Mutating a minibinder against a bacterial S4 domain protein

The target is an RNA-binding S4 domain-containing protein from Verrucomicrobiota: MESVRIDKWLWGTRVYKTRSDATEACRGSAIRHNGIIAKPSAKIRIGDNIVARTKALTRTLHVAGLTEKRVGAGLLSDYFEDQTPESEYEAAREKRENAKVFSHKGAGRPTKKDRRDITRLLGE

The starting binder is: QLMLRIFKKFMSNISEAFFGPMDFFKAIVKEKLEEAEKRGDKEGARKYRKILREFDKIDDKFNEIMQEIFYAVNSRLQKIEKLLQ

Backbone model:
Amino acid sequence: MESVRIDKWLWGTRVYKTRSDATEACRGSAIRHNGIIAKPSAKIRIGDNIVARTKALTRTLHVAGLTEKRVGAGLLSDYFEDQTPESEYEAAREKRENAKVFSHKGAGRPTKKDRRDITRLLGE
Amino acid sequence: QLMLRIFKKFMSNISEAFFGPMDFFKAIVKEKLEEAEKRGDKEGARKYRKILREFDKIDDKFNEIMQEIFYAVNSRLQKIEKLLQ
């Protein structure tokens, strides 16, 4: 496998939840491939640089492996090196915490699952 | 490092100049498609979908050519930078 479609790779590596989300991100010019705006069928190779502007943050990824299939979250380091600046992650965490505070107007006590999910979202 | 950064910026600017107008044309055709679908004009909707597919083919070809240029030039610039070390 010398190259793959960028929209399949973005979905396969879990940058986007669904194939449709990945395709629409490319159509909306949210994805850059080696600095160039990438349309959904753009072919990527190992060693390429991908910048993906998602709703939560803008991610910068170095392609380490290719896939056309959805891979498990524990295997992602085989497919990309995350070069996203830490400031992007900090800003995304602050945005999520502020939104959660406003949306919990007198909401009940969080469950064990909610606490675990929040911890996971904070990147720990 | 300087030559490579300047080249990447140039390629980025070219892609923005190309896809801006292309996205504008597609948005107009998409509006026409939505109007045709809303009024039940199946023949008109089929025409607009075909037009959108042709624009997608143009975008795909442009992306392909731009990446080939990037790889070819990047390879030469990396070699030049090594020679200047």
């Amino acid at each position: 496998m010398e190259s793959v479609r960028i929209d399949k790779w973005l979905w396969g590596t879990r940058v986007y939840k669904t194939r449709s989300d990945a395709t629409e991100a490319c159509r909306g010019s949210a994805i850059r491939h080696n600095g160039i705006i990438a349309k959904p069928s753009a072919k990527i190779r190992i060693g390429d640089n991908i910048v993906a502007r998602t709703k939560a943050l803008t991610r910068t990824l170095h392609v380490a492996g290719l896939t056309e299939k959805r891979v498990g979250a524990g295997l992602l380091s085989d497919y990309f090196e995350d070069q996203t600046p830490e400031s992007e992650y900090e800003a995304a965490r602050e945005k999520r915490e502020n939104a959660k505070v406003f949306s919990h107007k007198g909401a009940g006590r969080p469950t064990k699952k909610d606490r675990r999910d929040i911890t996971r979202l904070l990147g720990e | 490092q300087l030559m490579l950064r300047i080249f990447k910026k140039f390629m980025s600017n070219i892609s923005e100049a190309f896809f801006g107008p292309m996205d504008f044309f597609k948005a107009i055709v998409k509006e026409k498609l939505e109007e045709a679908e809303k009024r039940g004009d199946k023949e008109g909707a089929r025409k607009y979908r075909k037009i959108l597919r042709e624009f997608d083919k143009i975008d795909d070809k442009f992306n392909e050519i731009m990446q080939e240029i990037f790889y070819a030039v990047n390879s030469r610039l990396q070699k030049i930078e090594k020679l200047l070390q």

All structures and outcomes here are computed predictions, and none has been checked by experiment.

The first mutant combines p.Ala17Gly in the binder's first helix with p.Tyr48Ala in its second. Neither original residue keeps steady contact with the target. It ranks far lower than the starting design, which remains the incumbent, and the complex cannot be modelled reliably. Contacts do not explain this, but glycine destabilizes helices and removing a tyrosine can leave a cavity, so the binder's own fold may suffer.

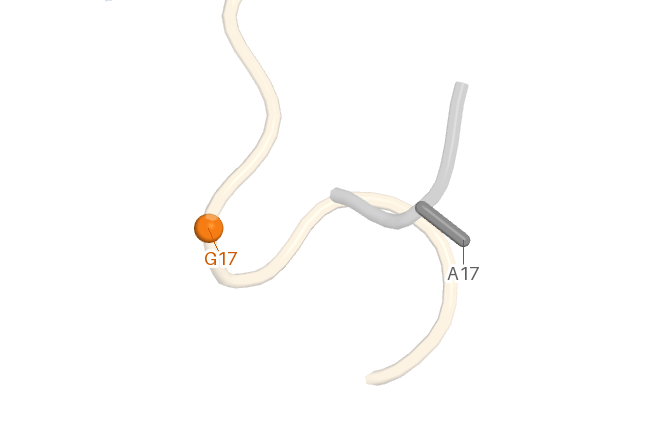
The p.Ala17Gly site, with no target residue near enough to draw; in the close-ups, old side chains are gray, new ones orange and target residues blue. These views use one predicted model apiece and draw its polar contacts as dashes; the text follows the consensus of the predictions, so the two can differ.

In the second helix, p.Gln67Thr replaces a glutamine that lies against the target's His33 and hydrogen bonds to its backbone, its side chain and neighboring Asn34. The mutant is predicted to bind far more weakly, with no dependable placement on the target. Threonine is polar too, but probably too short to bridge these partners.

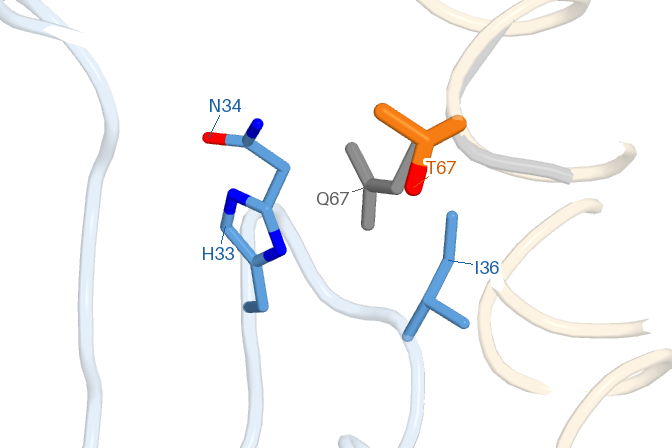
The p.Gln67Thr site with the target's His33, Asn34 and Ile36.

The mutation p.Ser12Trp changes a first-helix serine that hydrogen bonds to the target's Arg32 and the backbone of Gly35. This is a much poorer predicted binder, and its position on the target is uncertain. A bulky indole presumably cannot reproduce the bonds of a small hydroxyl.

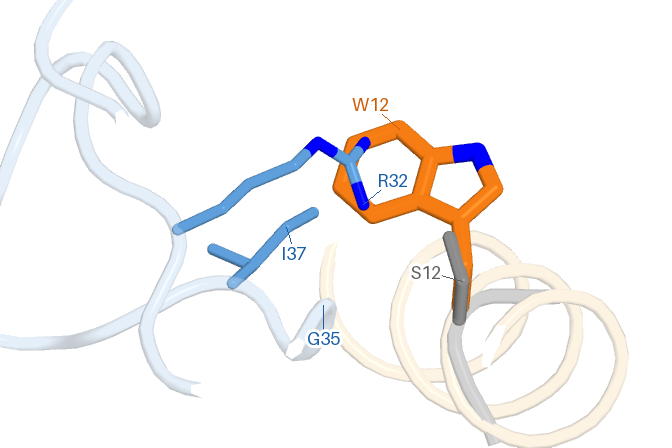
The p.Ser12Trp site with the target's Arg32, Gly35 and Ile37.

Next, p.Ser15Arg accompanies p.Gln67Ala. The binder's Ser15, in the first helix, touches the target's Ile36 and hydrogen bonds to the backbone of Ile37, while Gln67 holds the target's His33 and Asn34. The pair ranks far worse and yields no trustworthy complex. Arginine may crowd the target's loop, and alanine has no polar group, so either could be responsible.

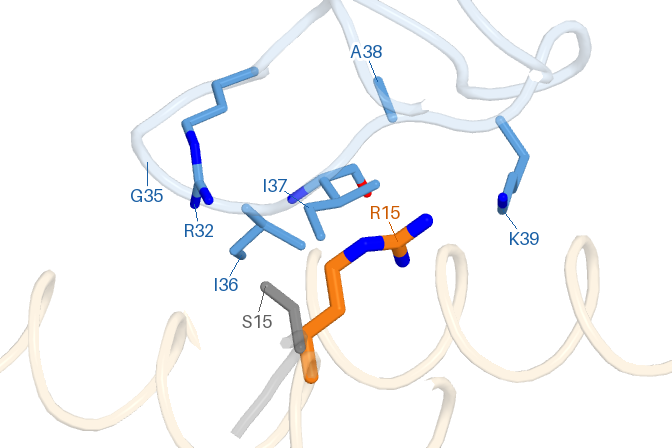
The p.Ser15Arg site with target residues including Ile36, Ile37 and Lys39.

Another mutant joins p.Ser12Asn to p.Glu16Leu, one helical turn apart. The serine bonds to the target's Arg32 and Gly35; the glutamate forms a salt bridge with Arg32 and rests against it and Ile37. Predicted binding is far weaker, and the binder's placement is unresolved. Leucine cannot pair with a charge and asparagine alters the bonding geometry, which may leave the target's arginine poorly partnered.

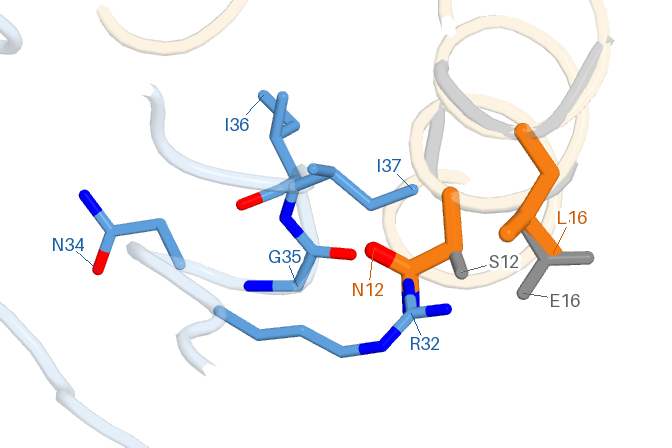
The p.Ser12Asn and p.Glu16Leu sites with target residues including Arg32, Gly35 and Ile37.

The mutations p.Ser12Thr and p.Asp59Asn alter that same serine and a second-helix aspartate lying against the target's Lys39. Together they rank far lower, without a reliable binding arrangement. Threonine's extra methyl might not fit, or neutralizing the aspartate might remove an attraction to the lysine; this mutant cannot tell the two apart.

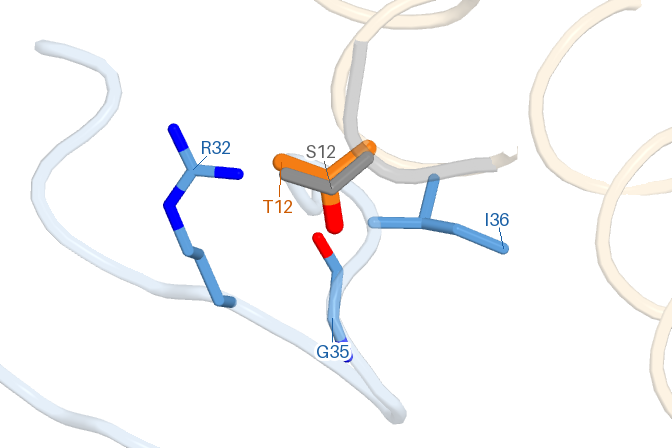
The p.Ser12Thr site with the target's Arg32, Gly35 and Ile36.

With p.Met11Val and p.Glu68Lys, the changes fall on a first-helix methionine touching the target's Ile36 and a second-helix glutamate that forms a salt bridge with the target's Arg45. The combination is predicted to weaken binding greatly, and the modelled complex is doubtful. Valine may fall short of the isoleucine, while lysine would set a positive charge against the arginine.

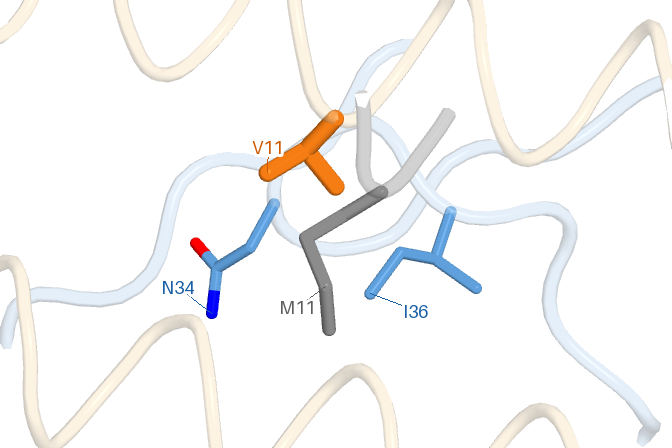
The p.Met11Val site with the target's Asn34 and Ile36.

The mutation p.Phe70Tyr adds a hydroxyl to a second-helix ring that rests against the target's Asn34. This mutant is predicted to bind more tightly and becomes the incumbent. Tyrosine keeps the contact, and the binder's Ser15 now also lies against the target's Ile37. A more polar ring may suit the asparagine, although no new hydrogen bond appears to account for the gain.

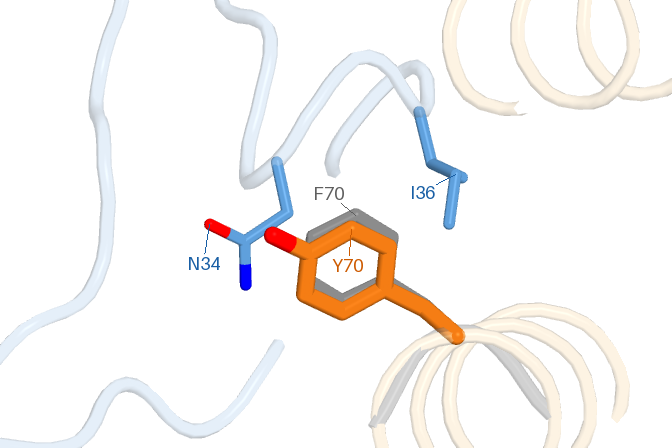
The p.Phe70Tyr site with the target's Asn34 and Ile36.

On this background, p.Glu16Asp shortens the acid that pairs with the target's Arg32 and leans on both it and Ile37. The mutant ranks lower. The salt bridge survives, but the side chain's packing does not. The binder's Ser12 settles against the target's Gly35, yet Ser15 loses its packing with Ile37 and the binder's Asn63 loses a hydrogen bond to the target's Lys39 backbone. The binder's Lys26 also approaches that like-charged lysine. Glutamate's length evidently matters as well as its charge.

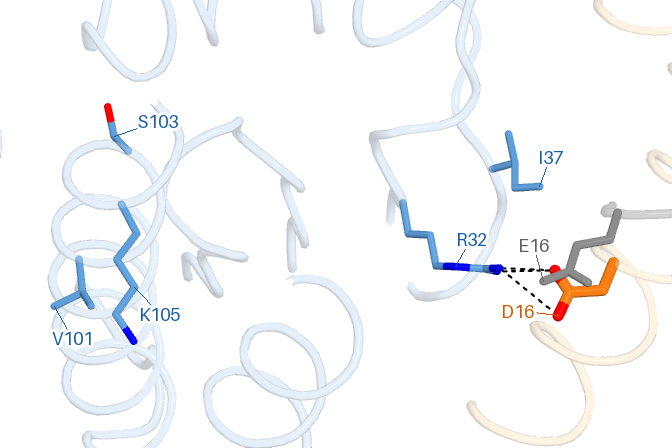
The p.Glu16Asp site with target residues including Arg32 and Ile37.

Two first-helix mutations follow: p.Met11Leu, at the contact with the target's Ile36, and p.Glu31Met, at a position with no lasting target contact. The result is a better predicted binder and takes over as incumbent. Leu11 still meets the isoleucine, and Met31 stays clear of the interface. Leucine may offer a less flexible hydrophobic surface, or methionine may help the binder's fold, but neither can be credited alone.

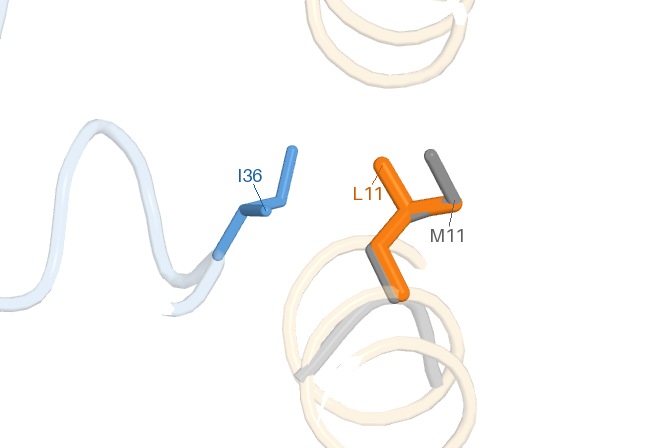
The p.Met11Leu site with the target's Ile36.

The next mutant pairs p.Ser12Ala with p.Glu16Asp. In the incumbent, the serine hydrogen bonds to the target's Arg32, and the glutamate pairs with that arginine and touches Ile37. It ranks far worse. Ala12 only grazes the target's Arg32 and Gly35, and Asp16 keeps just the salt bridge. Again the binder's Ser15 loses packing against the target's Ile37, and its Lys26 nears the target's Lys39. The drop exceeds that from aspartate alone on the earlier incumbent, suggesting that the serine hydroxyl contributes.

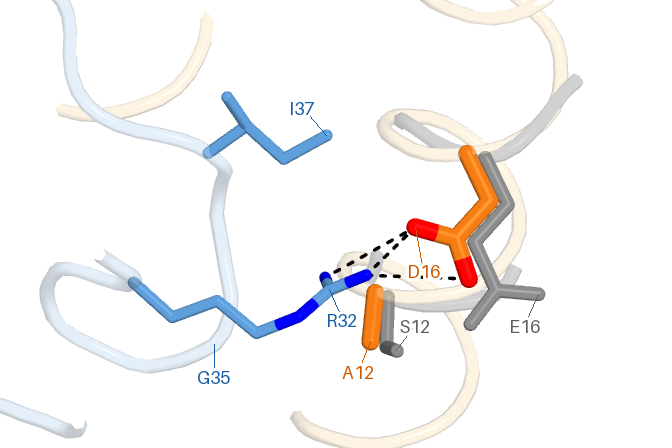
The p.Ser12Ala and p.Glu16Asp sites with the target's Arg32, Gly35 and Ile37.

In the second helix, p.Asp60Glu lengthens an acid that hydrogen bonds to the target's Ser41. The mutation is predicted to strengthen binding and is carried forward. Glu60 rests against the serine instead of bonding to it, and the binder's Glu68 regains a salt bridge with the target's Arg45, present at the start but since lost. The longer side chain may let the helix sit more favorably.

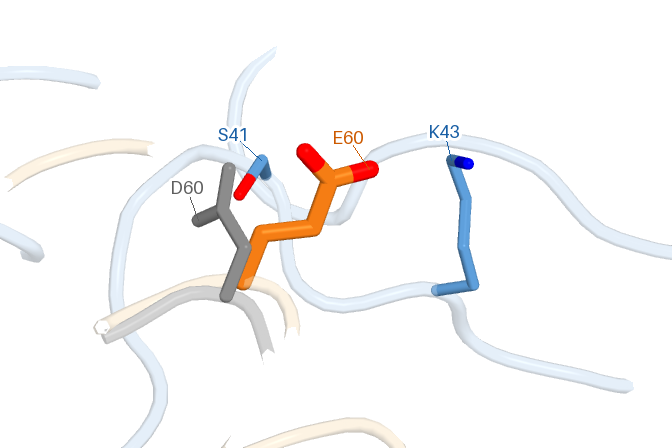
The p.Asp60Glu site with the target's Ser41 and Lys43.

The mutations p.Asp59Ser and p.Tyr71Pro both fall in the second helix. The aspartate touches the target's Lys39, while the tyrosine lies against the target's Arg45 and Asp48 and hydrogen bonds to the latter. This mutant is predicted to bind far more weakly, with no credible docking arrangement. Proline removes the ring and tends to break helices, though the lost charge at position 59 may also matter.

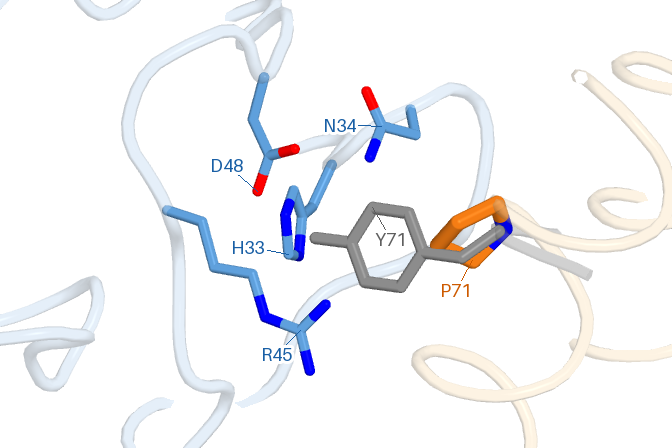
The p.Tyr71Pro site with target residues including Arg45 and Asp48.

With p.Leu11Asn, a polar amide replaces the leucine against the target's Ile36. The mutant ranks far lower, and its complex is unreliable. Since methionine and leucine both serve here, the isoleucine likely needs a hydrophobic partner.

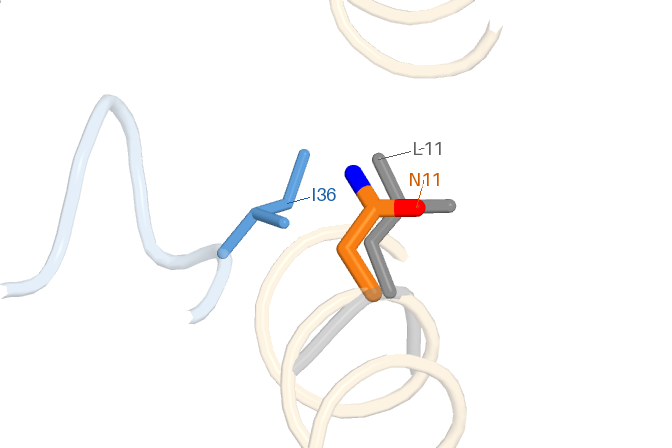
The p.Leu11Asn site with the target's Ile36.

The mutation p.Gln67Phe puts an aromatic ring in place of the amide that bonds to the target's His33 and Asn34. It gives a much poorer predicted binder that cannot be placed with confidence. Phenylalanine has reach but cannot make those hydrogen bonds, so size alone seems insufficient.

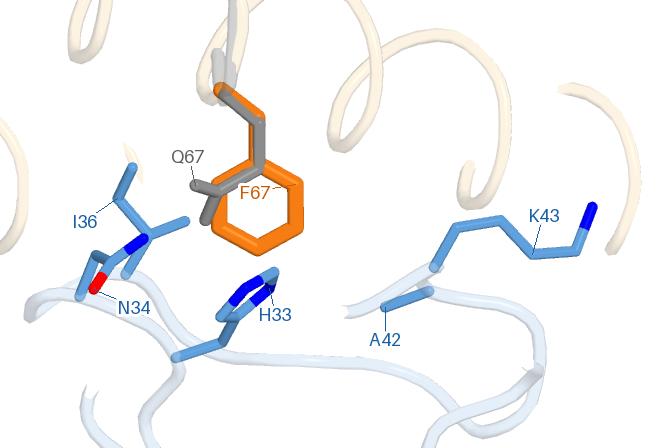
The p.Gln67Phe site with target residues including His33, Asn34 and Ile36.

Combining p.Ser12Gln with p.Gln67Ser exchanges the side chains that hydrogen bond to the target's Arg32 and to its His33 and Asn34, respectively. The mutant ranks far worse. Gln12 lies against the arginine without bonding to it, and Ser67 only brushes the target's His33 and Ile36. Both positions stay polar, so their hydrogen bonds apparently depend on side-chain length too.

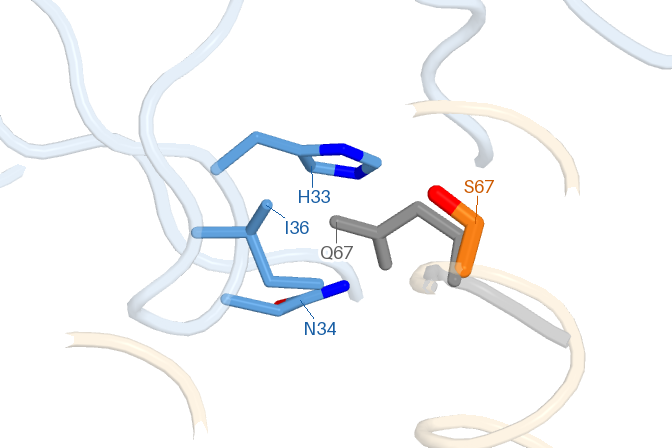
The p.Gln67Ser site with the target's His33, Asn34 and Ile36.

Next, p.Glu16Asp joins p.Glu60Arg, changing the glutamate beside the target's Arg32 and Ile37 and the one against the target's Ser41. The pair is predicted to weaken binding. Asp16 again keeps its salt bridge but not its packing, the binder's Ser15 loses packing with the target's Ile37, and Arg60 scarcely meets Ser41. Aspartate already ranked lower alone, so arginine's share is unclear.

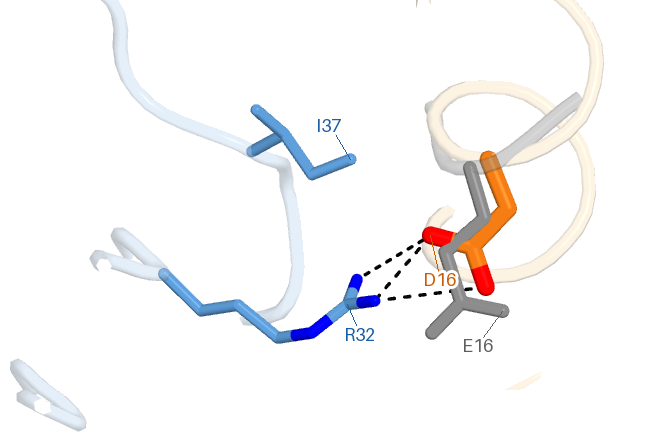
The p.Glu16Asp site with the target's Arg32 and Ile37.

The mutation p.Gln67Asp places a short acid where glutamine bonds to the target's His33 and Asn34. Predicted binding is far weaker, and no convincing complex emerges. Aspartate lacks both glutamine's reach and its hydrogen-bond donor, the combination this site seems to need.

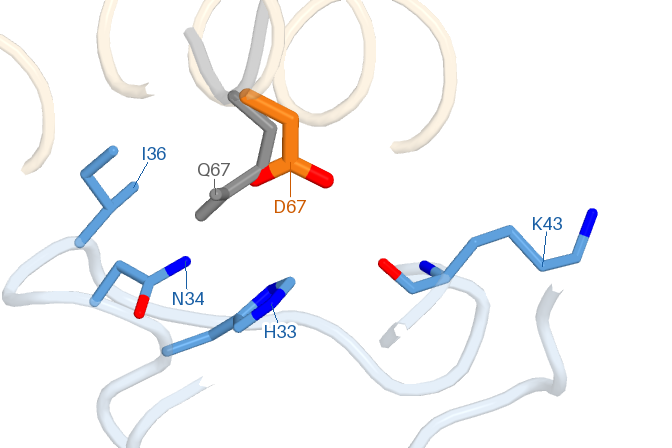
The p.Gln67Asp site with target residues including His33, Asn34 and Lys43.

The best design is therefore the incumbent carrying p.Met11Leu, p.Glu31Met, p.Asp60Glu and p.Phe70Tyr. It ranks far higher than the starting design, and its interface is predicted with confidence.

Its sequence is: QLMLRIFKKFLSNISEAFFGPMDFFKAIVKMKLEEAEKRGDKEGARKYRKILREFDKIDEKFNEIMQEIYYAVNSRLQKIEKLLQ

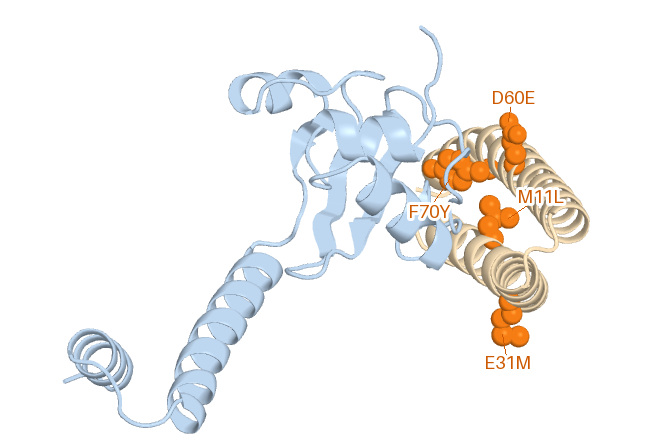
The final complex, with the target pale blue, the binder pale orange and the side chains changed from the start as orange spheres.

For this target, the predictions favor two helices that hold the stretch from Arg32 to Lys43 with closely fitted polar groups. The binder's Gln67 bonds to the target's His33 and Asn34, and its Ser12 and Glu16 engage the target's Arg32. The binder's Ser15 and Asn63 bond to the target's loop backbone. Hydrophobic side chains cover the target's Ile36 from binder positions 11 and 66, and its Ile37 from position 19.

Around these, the predictions favor tyrosine at binder position 70 against the target's Asn34 and glutamate at 60 against its Ser41. The best design also keeps Asp23 and Asp59 by the target's Lys39, Glu68 by its Arg45, and Tyr71 by its Arg45 and Asp48, though none of these was varied alone.

The predictions argue against replacing the binder's Gln67, enlarging Ser12, shortening Glu16 or making position 11 polar. Less certainly, they disfavor reversing the charge of interface acids, putting glycine or proline in the helices, and stripping large side chains away from the interface. The changes they favor at the contact surface are conservative ones that preserve its chemistry while adjusting the fit.